# Substitutions in a minibinder against octanoyltransferase

Target octanoyltransferase sequence: MKTVLVDWNLIPYAEAWQRQTEWFDTLVRAKAQGEAYENRIIMCEHPHVYTLGRSGKENNMLLNDDQLKAIQATLFHIDRGGDITYHGPGQLVCYPILNLEEFHLGLKEYVHLLEEAVIRVCASYGIEAGRLEKATGVWLEGSTPRARKICAIGVRSSHYVTMHGLALNVNTDLRYFSYIHPCGFIDKGVTSLRQELKHEVPMDEVKQRLECELGRLLNEKKQQIAQ

Starting binder sequence: GKEKELKKLLKKYFDKLKKEYKKNPEKFSKKELFEKSDKIFKKAQKIVNDRELVFKLRKYIRKHLREMGLAADQIFDVFDYLFGKDDGQLN

A model of the two together, with the target as the first chain:
Amino acid sequence: MKTVLVDWNLIPYAEAWQRQTEWFDTLVRAKAQGEAYENRIIMCEHPHVYTLGRSGKENNMLLNDDQLKAIQATLFHIDRGGDITYHGPGQLVCYPILNLEEFHLGLKEYVHLLEEAVIRVCASYGIEAGRLEKATGVWLEGSTPRARKICAIGVRSSHYVTMHGLALNVNTDLRYFSYIHPCGFIDKGVTSLRQELKHEVPMDEVKQRLECELGRLLNEKKQQIAQ
Amino acid sequence: GKEKELKKLLKKYFDKLKKEYKKNPEKFSKKELFEKSDKIFKKAQKIVNDRELVFKLRKYIRKHLREMGLAADQIFDVFDYLFGKDDGQLN
């Protein structure tokens, strides 16, 4: 029963999805059979890809197949929560494959924990980030017309084991978000650490800070005794 | 405390169920397994008064079902019956 950090660096989305699914299934089976297992926190970046989640609509992708090829992007329909989103170089993607029962977490509390970790990473850069009611993820200036998302969160769980996770815009080319309508109705912006700080941010530094904050929060939950 | 009481209750009743099941697993229907597990679960629920105990209840039931020789899929089916499907998604 331990948590291991795994860094896949730049990995094609399809391969990452397959590896996630294999470990997810392995953890679920090991848990049922009383076998030893590892929780994993996976960090990576993807080449340009759009993913359409369970609540997504095809026409929220504004580009056809030829146009997607022109920008060297792919499109996948996947089993995470949410609508359409974008991943690409410069975006830190974190896939925690966890048995939430070890940490005494329900799914909503888990998403709240992911948000908190990212909020703390942003704070370490002098960026005030927060939550927006009814809009999962991490936002800047959420109560104003300038509201902008810095981190998207979309998860799936089965038998209290998780897959998918979060995507934090570090040096992301935000123009790729202009090719989608998230949820089809929301006219809110996106941002990145690079945009807020006006300079590139070392990806390995952000990975280390996220690992630290996630590890601290998960450890606190694991040691928590019900009152 | 309540955890010790919970462990004792589950062991008492699951040991009885295990004996019944291992005597003739083929005659033991899925419906019978669900109903007998549910009776134990309902007794245990009277003890469980917080989330820590809920997670421990799930852990102990899983352990007992495994010791009965159930396959992972059978354990999942019992859990779905007792707790409802716990598959979820959030964005």

All structures and changes in binding described here came from computation, not from measurement.

## Mutant 1: A72N and G88W

In this model, A72N and G88W appeared to leave the binder worse at binding the target. They enlarged an alanine in the binder's fourth helix and a glycine in its strand. Neither the start nor the mutant could be placed reliably on the target, so no contacts explained the decline. The start remained the working design.

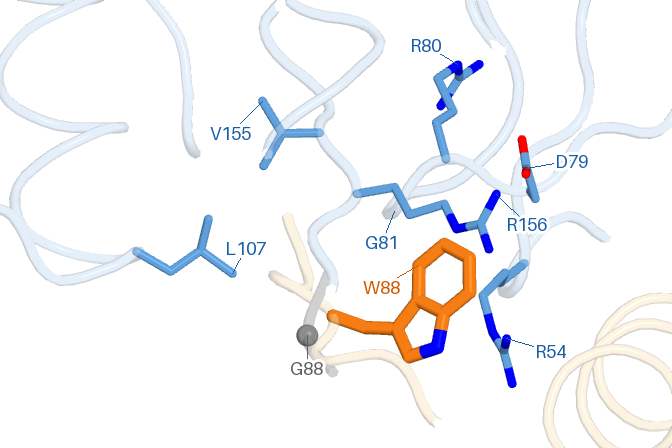
G88W is shown near target R54, L107, V155 and R156, with the old side chain gray, the new one orange and target residues blue. Here and below, any dashes link polar atoms that lie close in one sampled model; the text goes by what most predictions agree on, which may be fewer bonds.

## Mutant 2: A72Q

Where A72Q was made, the binder's predicted affinity slipped. The binding mode was again uncertain, but this lone substitution suggested that a small side chain suited this spot in the fourth helix better than a longer, polar one. Alanine stayed.

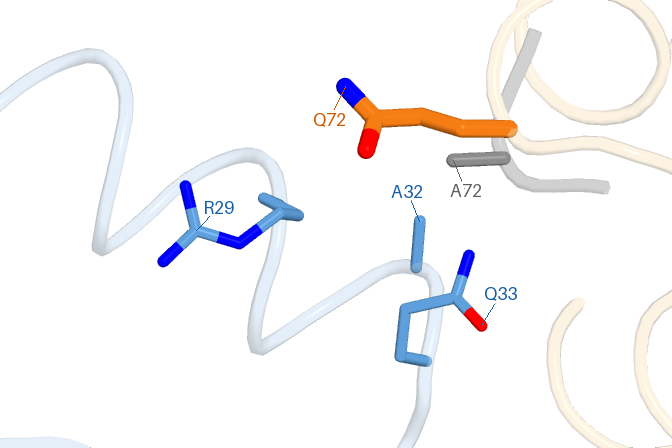
A72Q is shown with target R29, A32 and Q33.

## Mutant 3: D87S

Introduced into the loop before the binder's strand, D87S gave a lower predicted affinity. Serine is shorter than aspartate and lacks its charge, and either difference could have mattered, though there was no dependable complex to inspect. The substitution was dropped.

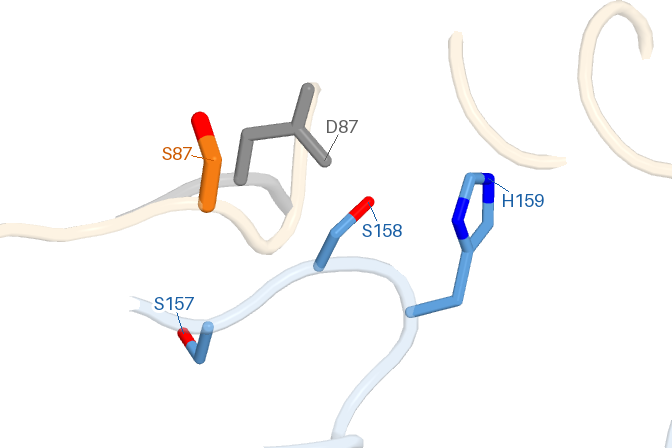
D87S is shown beside target S157, S158 and H159.

## Mutant 4: V54Y and A71S

Together, V54Y and A71S appeared to improve predicted binding greatly. The binder now took up a well-defined position on the target. Its Y54, in the third helix, only grazed target Y160, while its S71, in the loop before the fourth helix, made no lasting contact.

Such sparse contacts did not explain so large a gain. An aromatic ring can offer more packing surface than valine, and a serine can stabilize the start of a helix, but neither substitution was tested alone. Both entered the working design.

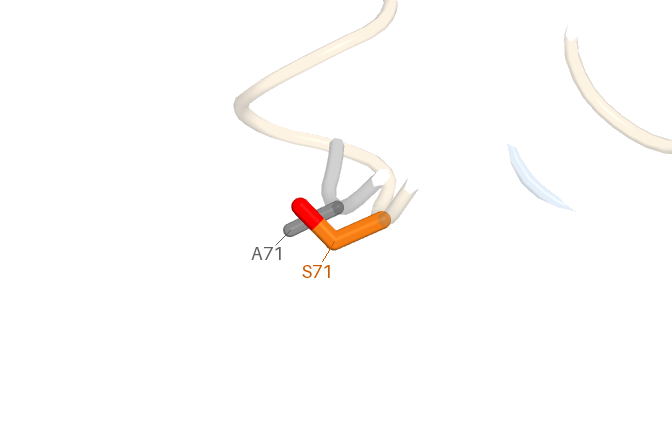
A71S is shown with no target residue near enough to be drawn.

## Mutant 5: D86L and D87Y

D86L and D87Y were predicted to render the binder far less potent at binding than the working design. Before the change, binder D86 had hydrogen-bonded to the backbone of target H159 and rested against H159 and Y160, while binder D87 had hydrogen-bonded to target S158.

The mutant lost its defined placement and was discarded. Together with D87S, it suggested that this loop was better served by aspartates, whose compact carboxylates readily accept hydrogen bonds.

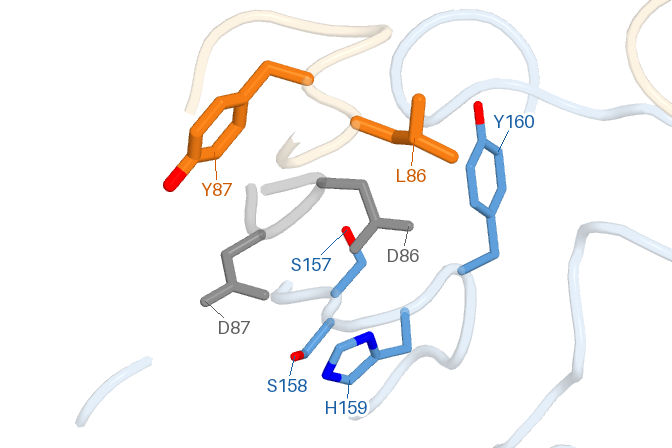
D86L and D87Y are overlaid on the earlier design's pose, beside target S157, S158, H159 and Y160.

## Mutant 6: F55K and Q89W

In this model, F55K and Q89W left the binder much worse at binding. F55, in the binder's third helix, had nestled against target E101, H104 and Y160. Q89, in its strand, had hydrogen-bonded to target R54 and lain against target G81.

No reliable complex emerged for the mutant. Lysine removed an aromatic packing surface and tryptophan put a bulky ring at a polar contact, so either could have been responsible. Neither was kept.

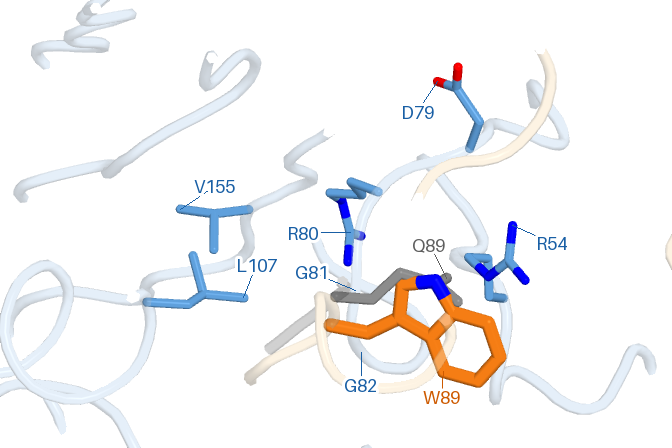
Q89W is shown with target residues including R54, R80, G81 and V155.

## Mutant 7: R58Q

With R58Q in the third helix, the binder's computed affinity fell steeply. The arginine had formed a salt bridge with target E101 and leaned on target Y160, whereas the mutant had no clear binding mode. Glutamine is shorter and neutral, so the position probably depended on arginine's charge, its reach or both. The working design retained R58.

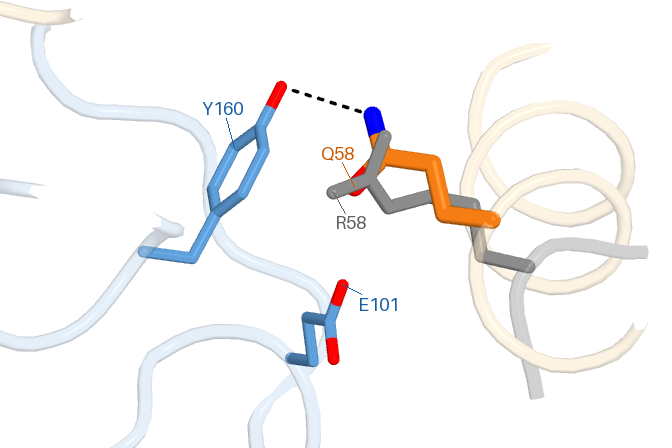
R58Q is shown with target E101 and Y160.

## Mutant 8: Q89T and L90T

Introduced into the binder's strand, Q89T and L90T gave a predicted affinity that was roughly conserved. Binder T89 lost glutamine's hydrogen bond to target R54 but touched target R80 and R156 as well as R54 and G81. Binder T90 kept the backbone hydrogen bond with target V155 and the packing against L107 and V111, trading contact with K108 for packing against V155. Nearby, binder N91 lost touch with target G81.

Threonine favors strands, and the preserved backbone pairing may have helped the binder tolerate these exchanges. The working design was unchanged.

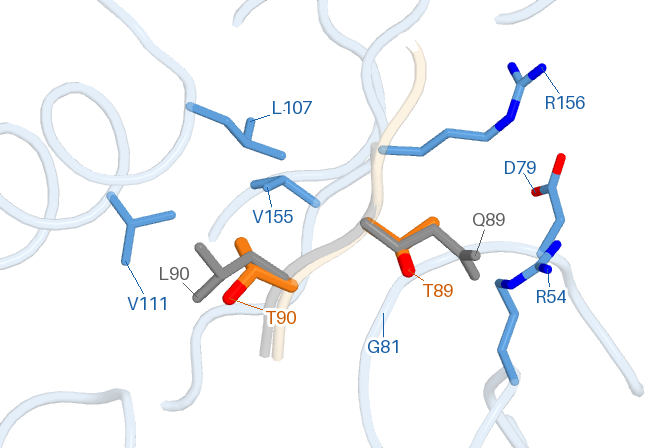
Q89T and L90T are shown with target residues including R54, G81, L107, V111 and V155.

## Mutant 9: R58Y and L90D

R58Y with L90D appeared to impair modelled binding severely. Tyrosine could not replace the salt bridge from binder R58 to target E101. Aspartate brought a charge to the place where binder L90 had met the hydrophobic target residues L107 and V111.

The mutant could not be positioned with confidence and was set aside. Since losing R58 alone had already been very costly, the harm from L90D was plausible but unproven.

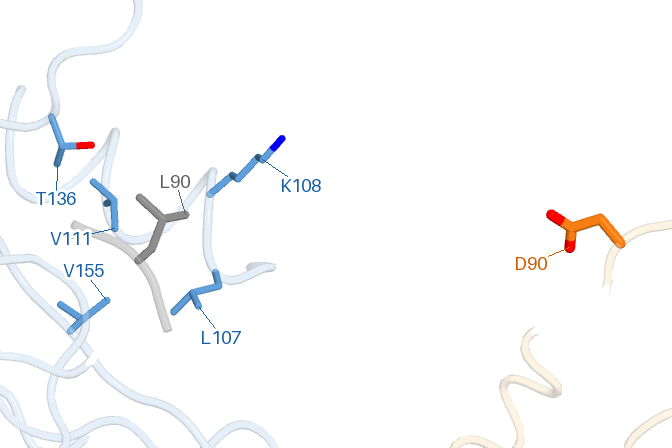
L90D is overlaid on the earlier design's pose, near target L107, K108, V111, T136 and V155.

## Mutant 10: N91Y

N91Y was predicted to render the binder about as potent at binding as the working design. N91, the binder's last residue, had lain against target G81 and G82 and hydrogen-bonded through its backbone to target T136. Tyrosine instead met target L107, K108, V111 and T136 and paired its backbone with that of V155. One set of contacts seemed to compensate for the other, and asparagine was retained.

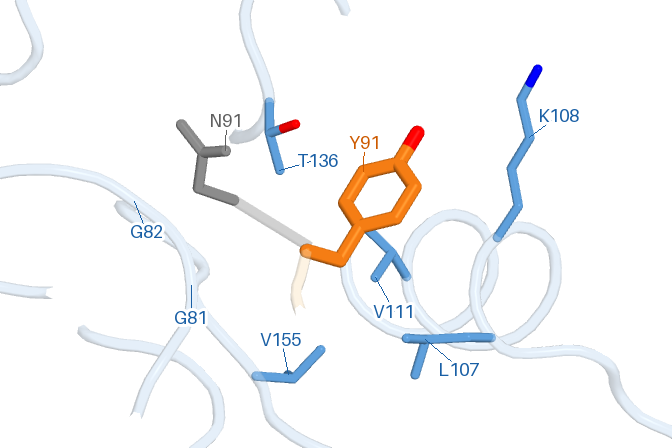
N91Y is shown among target G81, G82, L107, K108, V111, T136 and V155.

## Mutant 11: A72E and D80M

In this model, A72E and D80M appeared to leave the binder far worse at binding. Both lay in its fourth helix, where A72 had sat against target Q33 and D80 had just brushed target H159. The mutant had no trustworthy placement and was rejected. The result fitted a preference for a small residue at binder position 72, although D80M might have contributed.

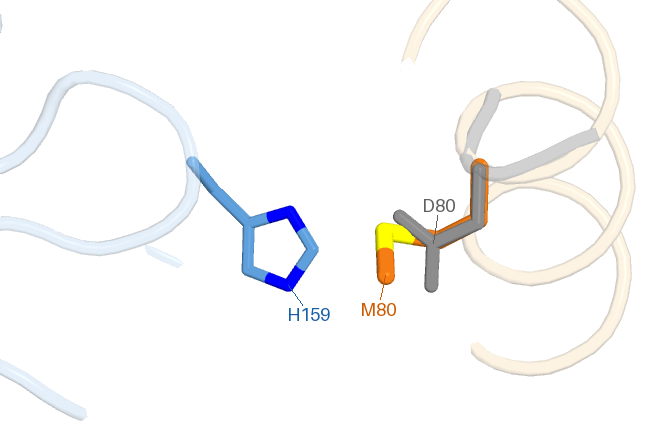
D80M is overlaid on the earlier design's pose, next to target H159.

## Mutant 12: D86L and N91G

Where D86L and N91G were made, predicted affinity declined. Binder L86 still lay against target Y160 but lost aspartate's hydrogen bond to the target H159 backbone. Binder G91 only skimmed the target around G81, G82 and T136, and the backbone hydrogen bond to T136 disappeared.

Either lost bond, or glycine's flexibility, could have accounted for the decline. The pair was not carried forward.

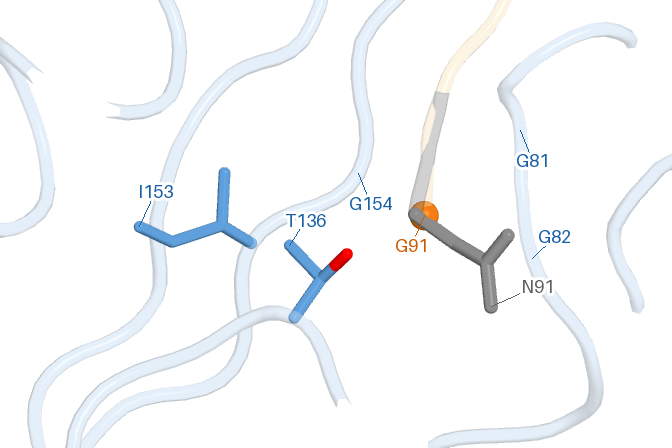
N91G is shown with target G81, G82, T136, I153 and G154.

## Mutant 13: N91M

Placed at the binder's C terminus, N91M gave an essentially unchanged computed affinity. Methionine preserved the backbone hydrogen bond to target T136 and the contact with G82, and touched target F185 in place of G81. As with tyrosine, the position seemed to accept a quite different side chain while a backbone bond remained. The working design kept N91.

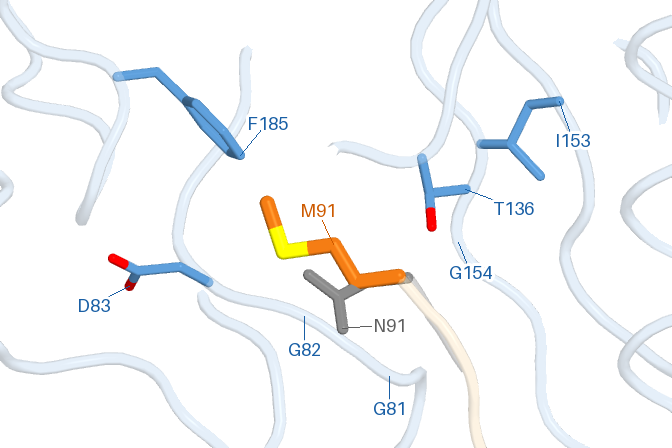
N91M is shown with target residues including G81, G82, T136 and F185.

## Mutant 14: E52D and Q89E

E52D and Q89E appeared to improve predicted binding to the target. In the binder's third helix, E52 had simply rested against target H104, and the shorter D52 added a hydrogen bond to it. In the strand, E89 replaced glutamine's hydrogen bond to target R54 with a salt bridge and also hydrogen-bonded to the target G81 backbone.

Glutamate has nearly the shape of glutamine, so it probably complemented the arginine's charge without disturbing the fit. The two contributions were not separated, and both substitutions joined the working design.

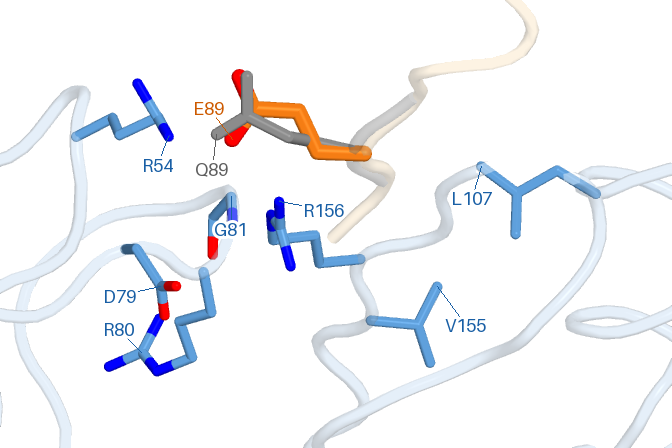
Q89E is shown with target residues including R54, R80, G81 and R156.

## Mutant 15: F76L

F76L was predicted to render the binder more potent at binding than the working design. From the fourth helix, leucine touched the same target residues as phenylalanine had: V28, A32 and H159. The new contacts arose elsewhere. Binder R58 gained packing against target E101, binder R66 hydrogen-bonded to the target K31 backbone, and binder I75 met target A32.

The smaller hydrophobic side chain may have let both helices settle more closely against the target. F76L was kept.

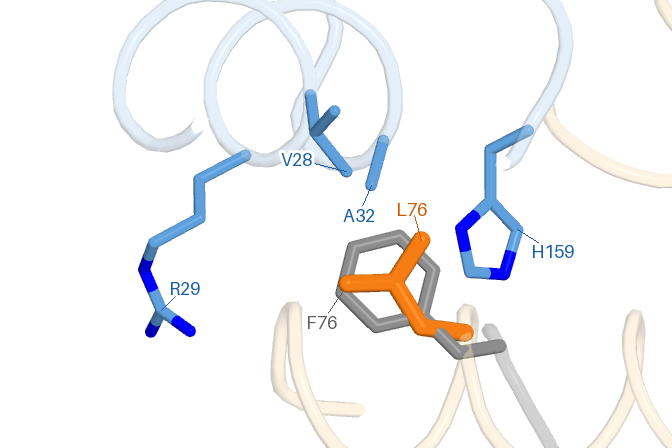
F76L is shown with target V28, R29, A32 and H159.

## The resulting design

The best design overall carried E52D, V54Y, A71S, F76L and Q89E. It was predicted to bind far better than the start, with a confidently modelled interface.

Final binder sequence: GKEKELKKLLKKYFDKLKKEYKKNPEKFSKKELFEKSDKIFKKAQKIVNDRDLYFKLRKYIRKHLREMGLSADQILDVFDYLFGKDDGELN

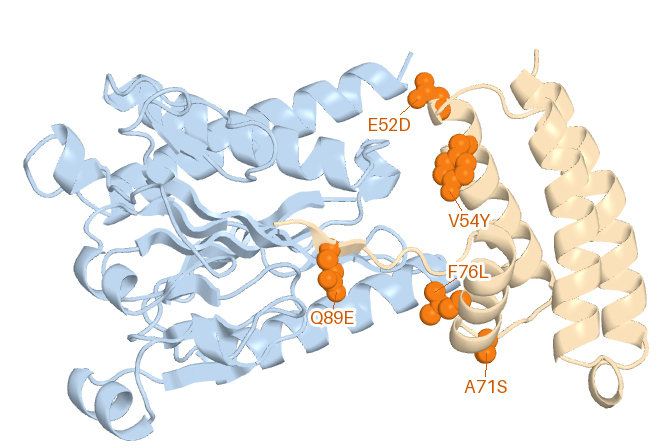
The whole final complex is shown with the target pale blue, the binder pale orange and side chains that differ from the start as orange spheres.

## What this target wanted from a binder

The predictions favored two helices and a short strand at the interface. On the binder's third helix, the clearest need was a long, positive side chain at position 58, facing target E101. Aromatic residues at 54 and 55 lay against target Y160, and a short acid at 52 bonded to target H104, though these were only tested in pairs. Binder R51, R62 and D73 formed salt bridges with target E109, E101 and R29, respectively, but were never varied.

On the fourth helix, the predictions favored a small residue at 72, beside target Q33, and leucine over phenylalanine at 76, against target V28 and A32. In the following loop they favored aspartates at 86 and 87, near target S158 to Y160.

The binder's strand paired with target S157 and V155 through the backbones of G88 and L90. The best design placed an acid at 89, opposite target R54, and leucine at 90, against target L107 and V111, although threonines were tolerated at the two together. Position 91 accepted asparagine, tyrosine or methionine.

The predictions argued most directly against replacing binder R58, enlarging A72 or trading D87 for serine. Paired substitutions also cast doubt on tryptophan at 88 or 89, a charge at 55 or 90, hydrophobic residues at 80, 86 or 87, and glycine at 91.